Engineer: The target is NGG1p interacting factor NIF3 from Moraxella: MYFQTYKIVAYIPEDALEKVKNAMFDAGAGHFGKYSHCSWQTLGRGQFKPLEGANPTVGTIGEVCEVSEWKVEMIVPENKLYDVVRAYKEAHPYEVPAYEVFQTVDVEDDW

The starting minibinder is: MKMTLREQRRRIKRLVKELREKLREEAAKLPTLEARMRHPVIGVEPAPELGPDWFVVQIARRDENGKLVETSETMKAEAAEAFLEEMLQ

Computed backbone of the complex, before any changes:
């Protein structure tokens, strides 16, 4: 693999799950050897409390809101990382969707 | 003094790591996602079909229209080292 590998962790509501995943795959995420569309996901409960000045899509200012959402993980090569983040944001129903990006360590160094 | 193939590979790996860190630091200073996307990233891998001391060096960046532009060159270890050292300056 020529480029540094990253892991992106995304948080997606059920009704946008496939749309957002496909946008991320199309942008270059989830490629591992001869496999494409590689991802892992776990259904869970997210929470947040919107503060004064927020325009929440879901929830009430000043109150903790809990939602069912999918935590989705995909690998992404460095040369595609910004495309994948952009695709995630554009496809996601929220104006400011949460995500994290982690640099991976290459354990198998066979050169 | 001559370096062994193993020593050359180790030095190239170190230079690649240093260059990746430099490029990421430079990109992080840029004010917008668009500017960061245009900043180059580097990929390096052996090319054993050409010989044990051959490498592929790839630079990827985005042009002003956001289109991915990748260049790829095959180099012997000494040329790869010189290229990486020049980019680190």
């Amino acid at each position: 693999m020529y480029f540094q590998t990253y892991k992106i962790v995304a948080y997606i509501p059920e009704d946008a799950l496939e749309k957002v995943k496909n946008a991320m795959f199309d942008a270059g995420a989830g490629h591992f050897g001869k496999y494409s569309h590689c991802s892992w996901q776990t259904l869970g409960r997210g929470q947040f409390k919107p503060l004064e000045g927020a325009n929440p899509t879901v929830g009430t200012i000043g109150e903790v809101c809990e939602v069912s959402e999918w935590k989705v993980e995909m690998i992404v090569p460095e040369n595609k990382l910004y495309d994948v983040v952009r695709a995630y944001k554009e496809a996601h129903p929220y104006e400011v969707p949460a995500y994290e990006v982690f640099q991976t360590v290459d354990v198998e160094d066979d050169w | 003094m001559k370096m062994t193939l193993r020593e050359q590979r180790r030095r190239i790996k170190r230079l690649v790591k240093e260059l990746r860190e430099k490029l990421r630091e430079e990109a992080a200073k840029l004010p917008t996602l668009e500017a960061r996307m245009r900043h180059p990233v580097i990929g390096v891998e052996p090319a054993p079909e050409l010989g044990p001391d051959w490498f592929v060096v790839q630079i990827a960046r985005r042009d002003e229209n956001g289109k991915l532009v990748e260049t790829s060159e095959t180099m012997k270890a000494e040329a790869a080292e010189a290229f990486l050292e020049e980019m680190l300056q």

Analyst: All structures and binding effects here are computed rather than measured.

Engineer: The first variant combines K13I, V41K and A60N. In the binder, helical Lys13 salt-bridges to target Asp109 and contacts Trp111. Strand residues Val41 and Ala60 touch target Phe3, with Val41 also meeting target Glu78 and Asn79. Would binding be weaker or stronger?

Analyst: Weaker, the prediction says, with no reliable bound structure. Losing a salt bridge or placing polar groups beside an aromatic ring could be responsible.

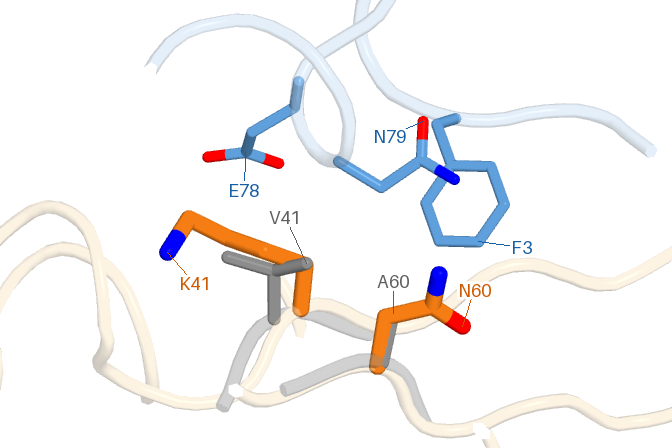
V41K and A60N beside target Phe3, Glu78 and Asn79, with old side chains gray, new ones orange and target residues blue. Only one of the repeated predictions is pictured each time, with dashes for its possible hydrogen bonds; the text goes by what most predictions agree on, which may be fewer bonds.

Engineer: Binder Arg24 bonds to target Tyr6 and Glu78, while binder Met37, Val44 and Glu70 contact target Tyr82, Tyr2 and Asn79, respectively. How would you describe the impact of R24S, M37W, V44W and E70T?

Analyst: Negative, by prediction, and the placement is uncertain. Serine and threonine may be too short to keep the polar bonds, or the tryptophans too bulky.

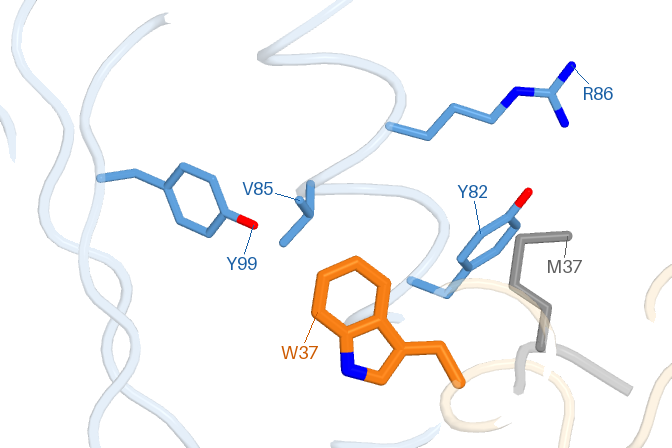
M37W near target Tyr82, Val85, Arg86 and Tyr99.

Engineer: Q8L and R11E change helix 1 positions without steady target contacts. With them come M37I, in helix 2 against target Tyr82, and V41L, in strand 1 against target Phe3, Glu78 and Asn79. Do they reduce affinity?

Analyst: No, predicted affinity increases, making this the best design so far. Both interface replacements keep their partners. Binder Arg62 gains contacts with target Asn79 and Tyr82, while binder Leu33 and Arg36 loosen from that tyrosine. Repacking may help, but no single mutation can be credited.

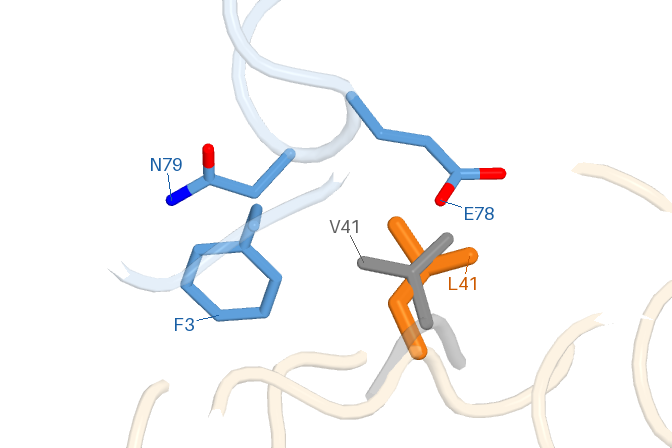
V41L beside target Phe3, Glu78 and Asn79.

Engineer: Binder Ile37 now rests on target Tyr82. I'd welcome your opinion on whether I37L pushes affinity up or down.

Analyst: Up, as modelled, so it carries forward. Leucine keeps that contact, and branching farther from the backbone probably suits the helix better. Elsewhere, binder Lys13 gains bonds to target Asp106, Glu108 and Asp110.

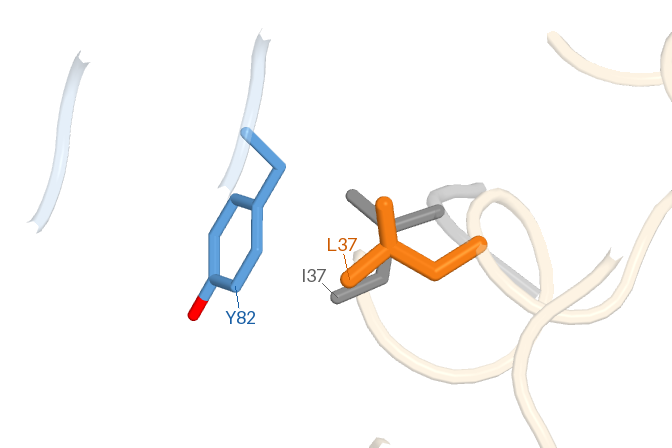
I37L beside target Tyr82.

Engineer: Binder Arg62, in strand 2, touches target Tyr82, hydrogen-bonds to the Asn79 backbone and salt-bridges to Asp83. Would R62Y bind more weakly or more strongly?

Analyst: Far more weakly, by prediction. Tyrosine lies against target Tyr82 and Asp83 but makes neither bond, and binder Lys13 loses some contacts too. Packing apparently cannot replace arginine's charge and hydrogen bonding.

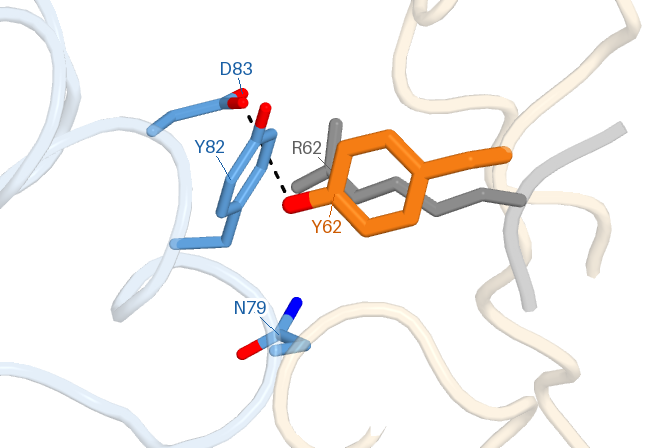
R62Y beside target Asn79, Tyr82 and Asp83.

Engineer: Binder Lys17, in helix 1, hydrogen-bonds to the backbone of target Asp106. What is the impact of K17R?

Analyst: Negligible, as computed, so it is not kept. Arginine adds salt bridges to target Asp106 and Asp109 and a bond to the Glu108 backbone. The cost of pulling these groups from water may cancel the gain.

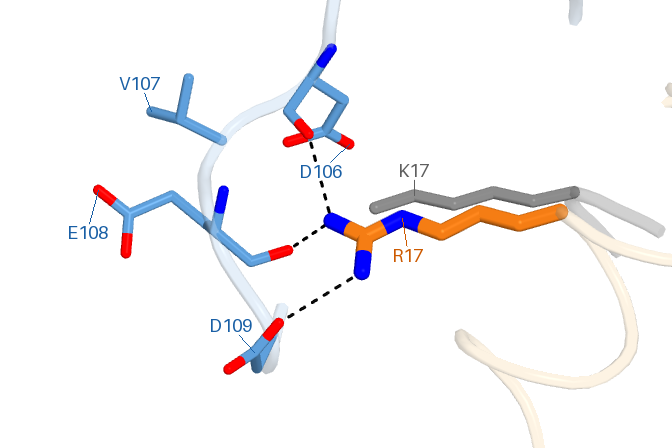
K17R near target Asp106, Val107, Glu108 and Asp109.

Engineer: Binder Arg9, Lys13 and Arg24, along helix 1, pair with target Asp110, Asp106 and Glu78. Binder Leu68, in strand 3, leans on target Lys80. Do R9A, K13V, R24H and L68N reduce affinity?

Analyst: Yes, predicted affinity drops sharply, and no dependable complex emerges. Stripping positive charges that face acidic residues is a plausible cause.

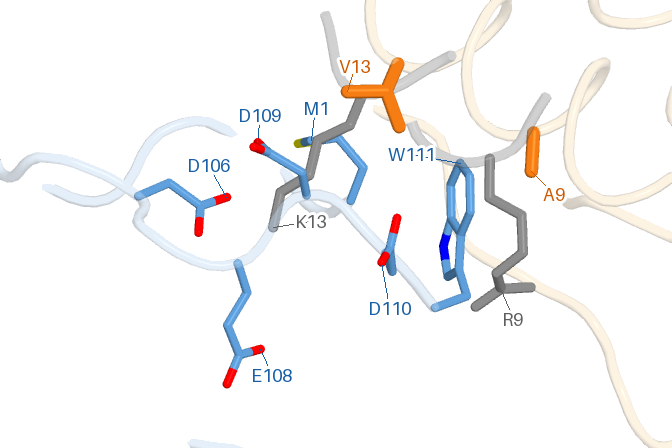
K13V and R9A near target Asp106, Asp109, Asp110 and Trp111.

Engineer: Binder Lys17 bonds to target Asp106, binder Leu33 in helix 2 grazes target Tyr82, and binder Glu73 in strand 3 has no steady partner. Do K17R, L33W and E73V push affinity up or down?

Analyst: Down, in the prediction. The tryptophan settles against target Tyr82, but neither other replacement holds a contact, and binder Lys13 loses its salt bridge to target Asp106. The polar losses may outweigh the packing.

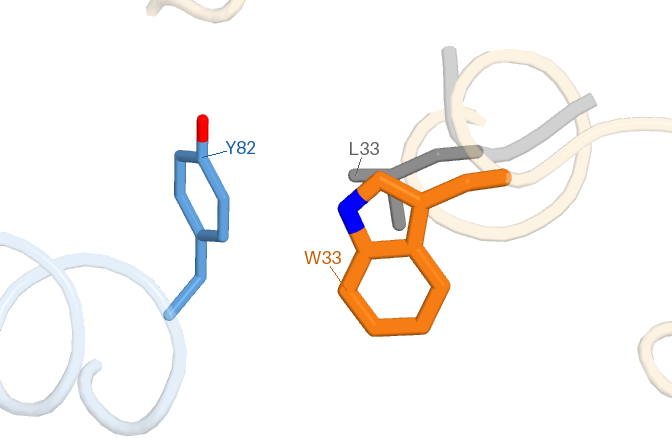
L33W beside target Tyr82.

Engineer: Now K17R and L33W come with L41S, replacing the leucine against target Phe3, Glu78 and Asn79. Weaker or stronger than the best design so far?

Analyst: Stronger, as modelled, and all three carry forward. Serine keeps leucine's partners, and the arginine has no steady contact. Binder Trp33 now spreads across target Tyr82, Val85, Arg86 and Lys89, while binder Glu34 and Leu37 gain target Tyr82 and Leu81, respectively. Perhaps the smaller serine lets helix 2 sit closer, though the previous variant also differs by E73V.

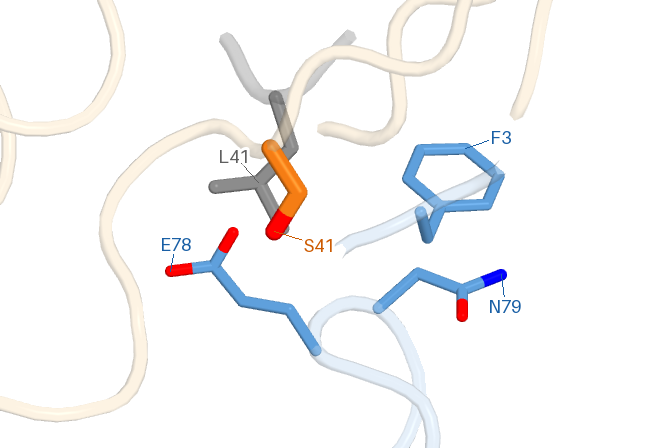
L41S beside target Phe3, Glu78 and Asn79.

Engineer: S41I changes that same site, alongside E18A, E73V and E81I at positions without steady target contacts. How would you describe their impact?

Analyst: Strongly negative, by prediction. Isoleucine keeps serine's partners and the others remain off the interface, but binder Trp33 loses target Arg86 and Lys89, and binder Glu34 loses target Tyr82. Bulk at position 41 may displace helix 2, although removing three glutamates could also matter.

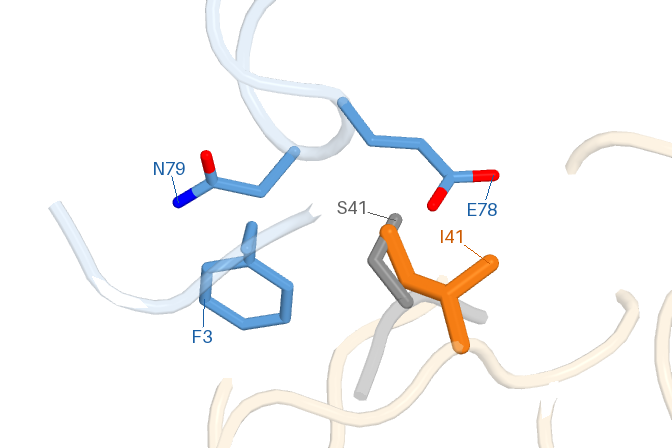
S41I beside target Phe3, Glu78 and Asn79.

Engineer: The binder's loop residue His39 touches target Glu78, its Pro46 meets target Trp111, and its Ala60 meets target Phe3 and Asn79. Do H39Y, P46Y and A60F reduce affinity?

Analyst: Yes, computed affinity falls steeply. Binder Tyr39 loses contact while the other replacements keep theirs. Binder Ser41 and Leu68 also part from target Phe3 and Lys80, suggesting that the added rings crowd the interface.

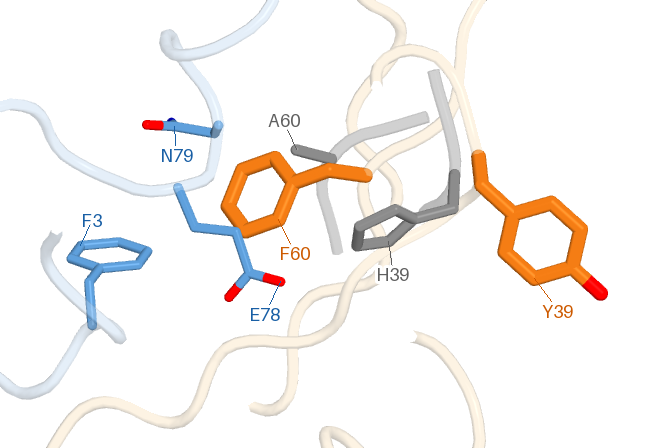
A60F and H39Y near target Phe3, Glu78 and Asn79.

Engineer: Binder Ile42, in strand 1, only brushes target Phe3. In your opinion, does I42S move affinity up or down?

Analyst: Far down, as predicted, with no trustworthy placement. So faint a contact does not explain that. Isoleucine may instead support the binder's own fold.

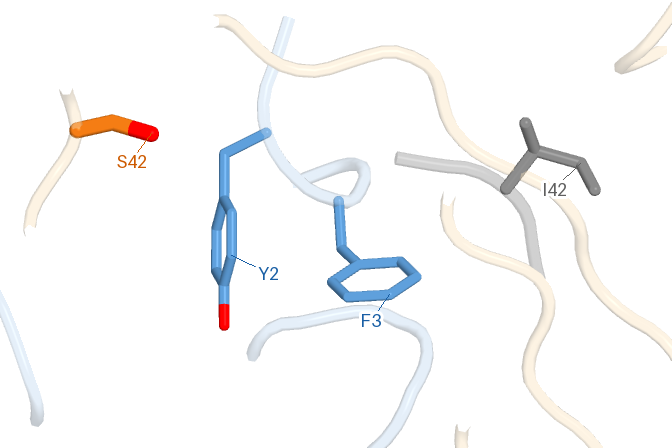
I42S laid onto the earlier design's pose, near target Tyr2 and Phe3.

Engineer: Binder Arg17 has no steady partner. The binder's Phe55, in strand 2, touches target Trp111, its Ala60 target Phe3 and Asn79, and its Leu68 target Lys80. Would R17K, F55M, A60G and L68D weaken or strengthen binding?

Analyst: They are expected to weaken it greatly, and the bound arrangement is uncertain. Glycine and aspartate are poor strand formers, and methionine gives up aromatic packing, so several causes are possible.

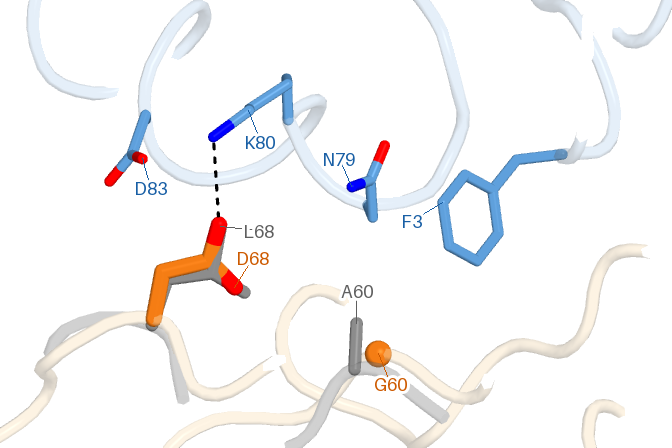
L68D and A60G near target Phe3, Asn79, Lys80 and Asp83.

Engineer: Binder Arg20, in helix 1, bonds to the target's Tyr2 backbone and touches its Gln4. Binder Leu68 and Glu70 contact target Lys80 and Asn79. What impact do R20A, L68Y and E70K have?

Analyst: A very negative one, as computed, leaving no reliable structure. Alanine cannot make arginine's hydrogen bond, and the new lysine might repel target Lys80.

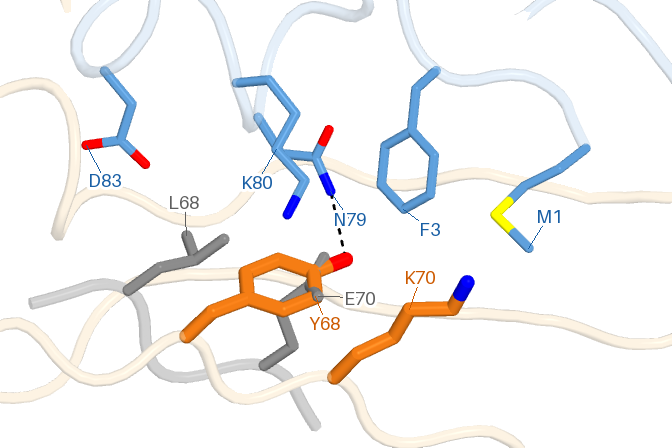
L68Y and E70K near target Phe3, Asn79, Lys80 and Asp83.

Engineer: Binder Trp33 covers target Tyr82, Val85, Arg86 and Lys89. Does W33L alone reduce affinity?

Analyst: Yes, predicted affinity decreases. Leucine leaves that patch and merely skims target Tyr99, although binder Glu34 gains a hydrogen bond to target Tyr82. The broad tryptophan ring probably spans a helical surface that leucine cannot.

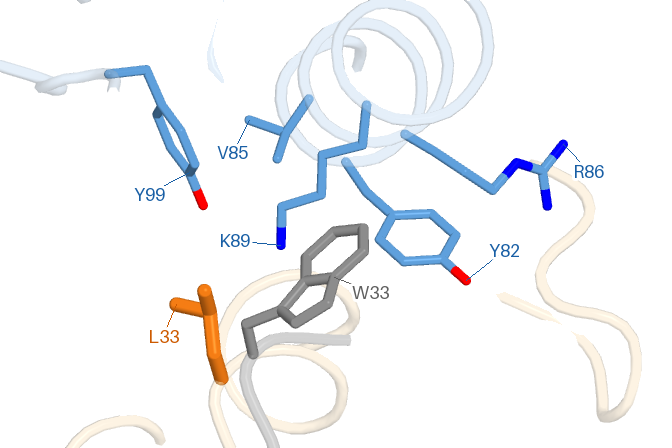
W33L near target Tyr82, Val85, Arg86, Lys89 and Tyr99.

Engineer: Binder Leu37 nestles among target Leu81, Tyr82 and Val85. Binder Gln58 touches target Phe3, which binder Ile42 grazes. Do L37Y, I42W and Q58L push affinity up or down?

Analyst: Sharply down, in the prediction, with no convincing complex. Tyrosine may overfill its site, or tryptophan may disturb the binder's fold.

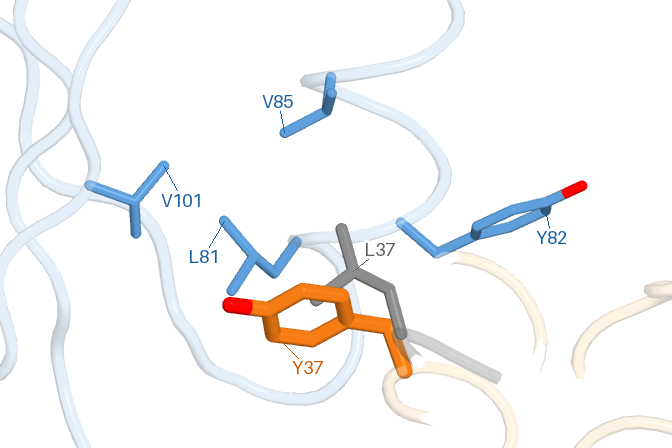
L37Y near target Leu81, Tyr82, Val85 and Val101.

Engineer: Binder Arg9 and Phe55 both lie against target Trp111, binder Leu37 occupies that same hydrophobic site, and binder Leu68 meets target Lys80. With R9S, L37V, F55V and L68V, is binding weaker or stronger?

Analyst: Much weaker, as modelled, and the new contacts cannot be trusted. Every replacement is smaller, so packing probably thins in several places at once.

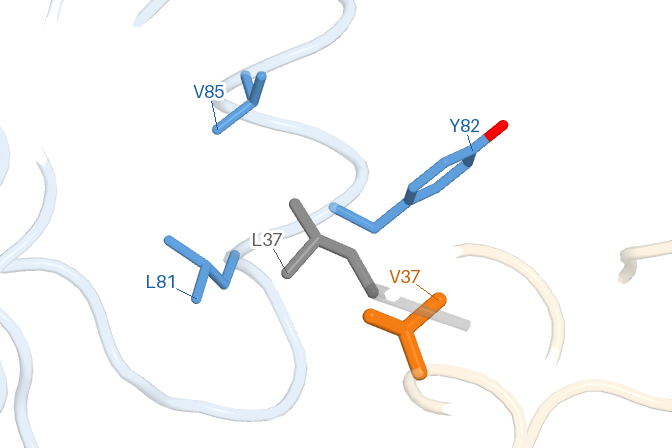
L37V beside target Leu81, Tyr82 and Val85.

Engineer: Binder Arg24 hydrogen-bonds to target Tyr6 and Gln103 and salt-bridges to Glu78. Binder Arg38, in helix 2, bonds to target Tyr82, and binder Phe55 meets target Trp111. How would you describe the impact of R24N, R38L and F55W?

Analyst: Strongly negative, by prediction, without a dependable placement. Asparagine lacks arginine's reach and charge, and leucine's side chain cannot hydrogen-bond, which may explain it. The larger ring could also contribute.

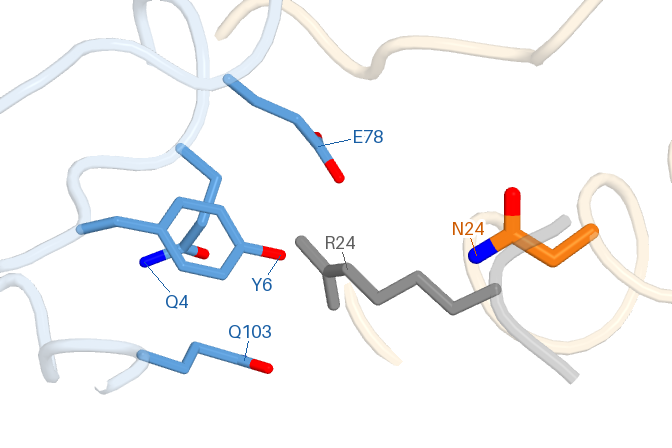
R24N laid onto the earlier design's pose, near target Gln4, Tyr6, Glu78 and Gln103.

Engineer: Which design is best overall?

Analyst: The one carrying Q8L, R11E, K17R, L33W, M37L and V41S relative to the start. It is predicted to bind far better, with a confidently modelled interface: MKMTLRELRREIKRLVRELREKLREEAAKLPTWEARLRHPSIGVEPAPELGPDWFVVQIARRDENGKLVETSETMKAEAAEAFLEEMLQ

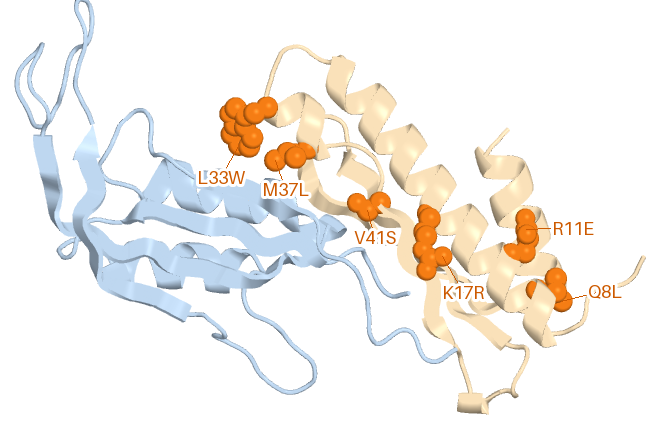
The whole final complex, with the target pale blue, the binder pale orange and side chains that differ from the start as orange spheres.

Engineer: What does this target want from a binder?

Analyst: The predictions favor hydrophobic cover for the target helix around Tyr82, from binder Trp33 and Leu37, with binder Arg62 pairing with target Asp83. They also favor binder Ile42, possibly for folding. Single mutations support each of these choices.

Evidence from combined mutations is less certain. It favors small side chains at binder positions 41 and 60 beside target Phe3, phenylalanine at 55 against target Trp111, and leucine at 68 against target Lys80. It also favors keeping the binder's basic Arg9, Lys13, Arg20, Arg24 and Arg38, and its hydrogen-bonding Glu70.

The predictions argue against crowding target Phe3, shrinking the hydrophobic anchors or removing charges that face the target's acidic residues. Extra salt bridges from binder position 17 bring no expected gain on their own.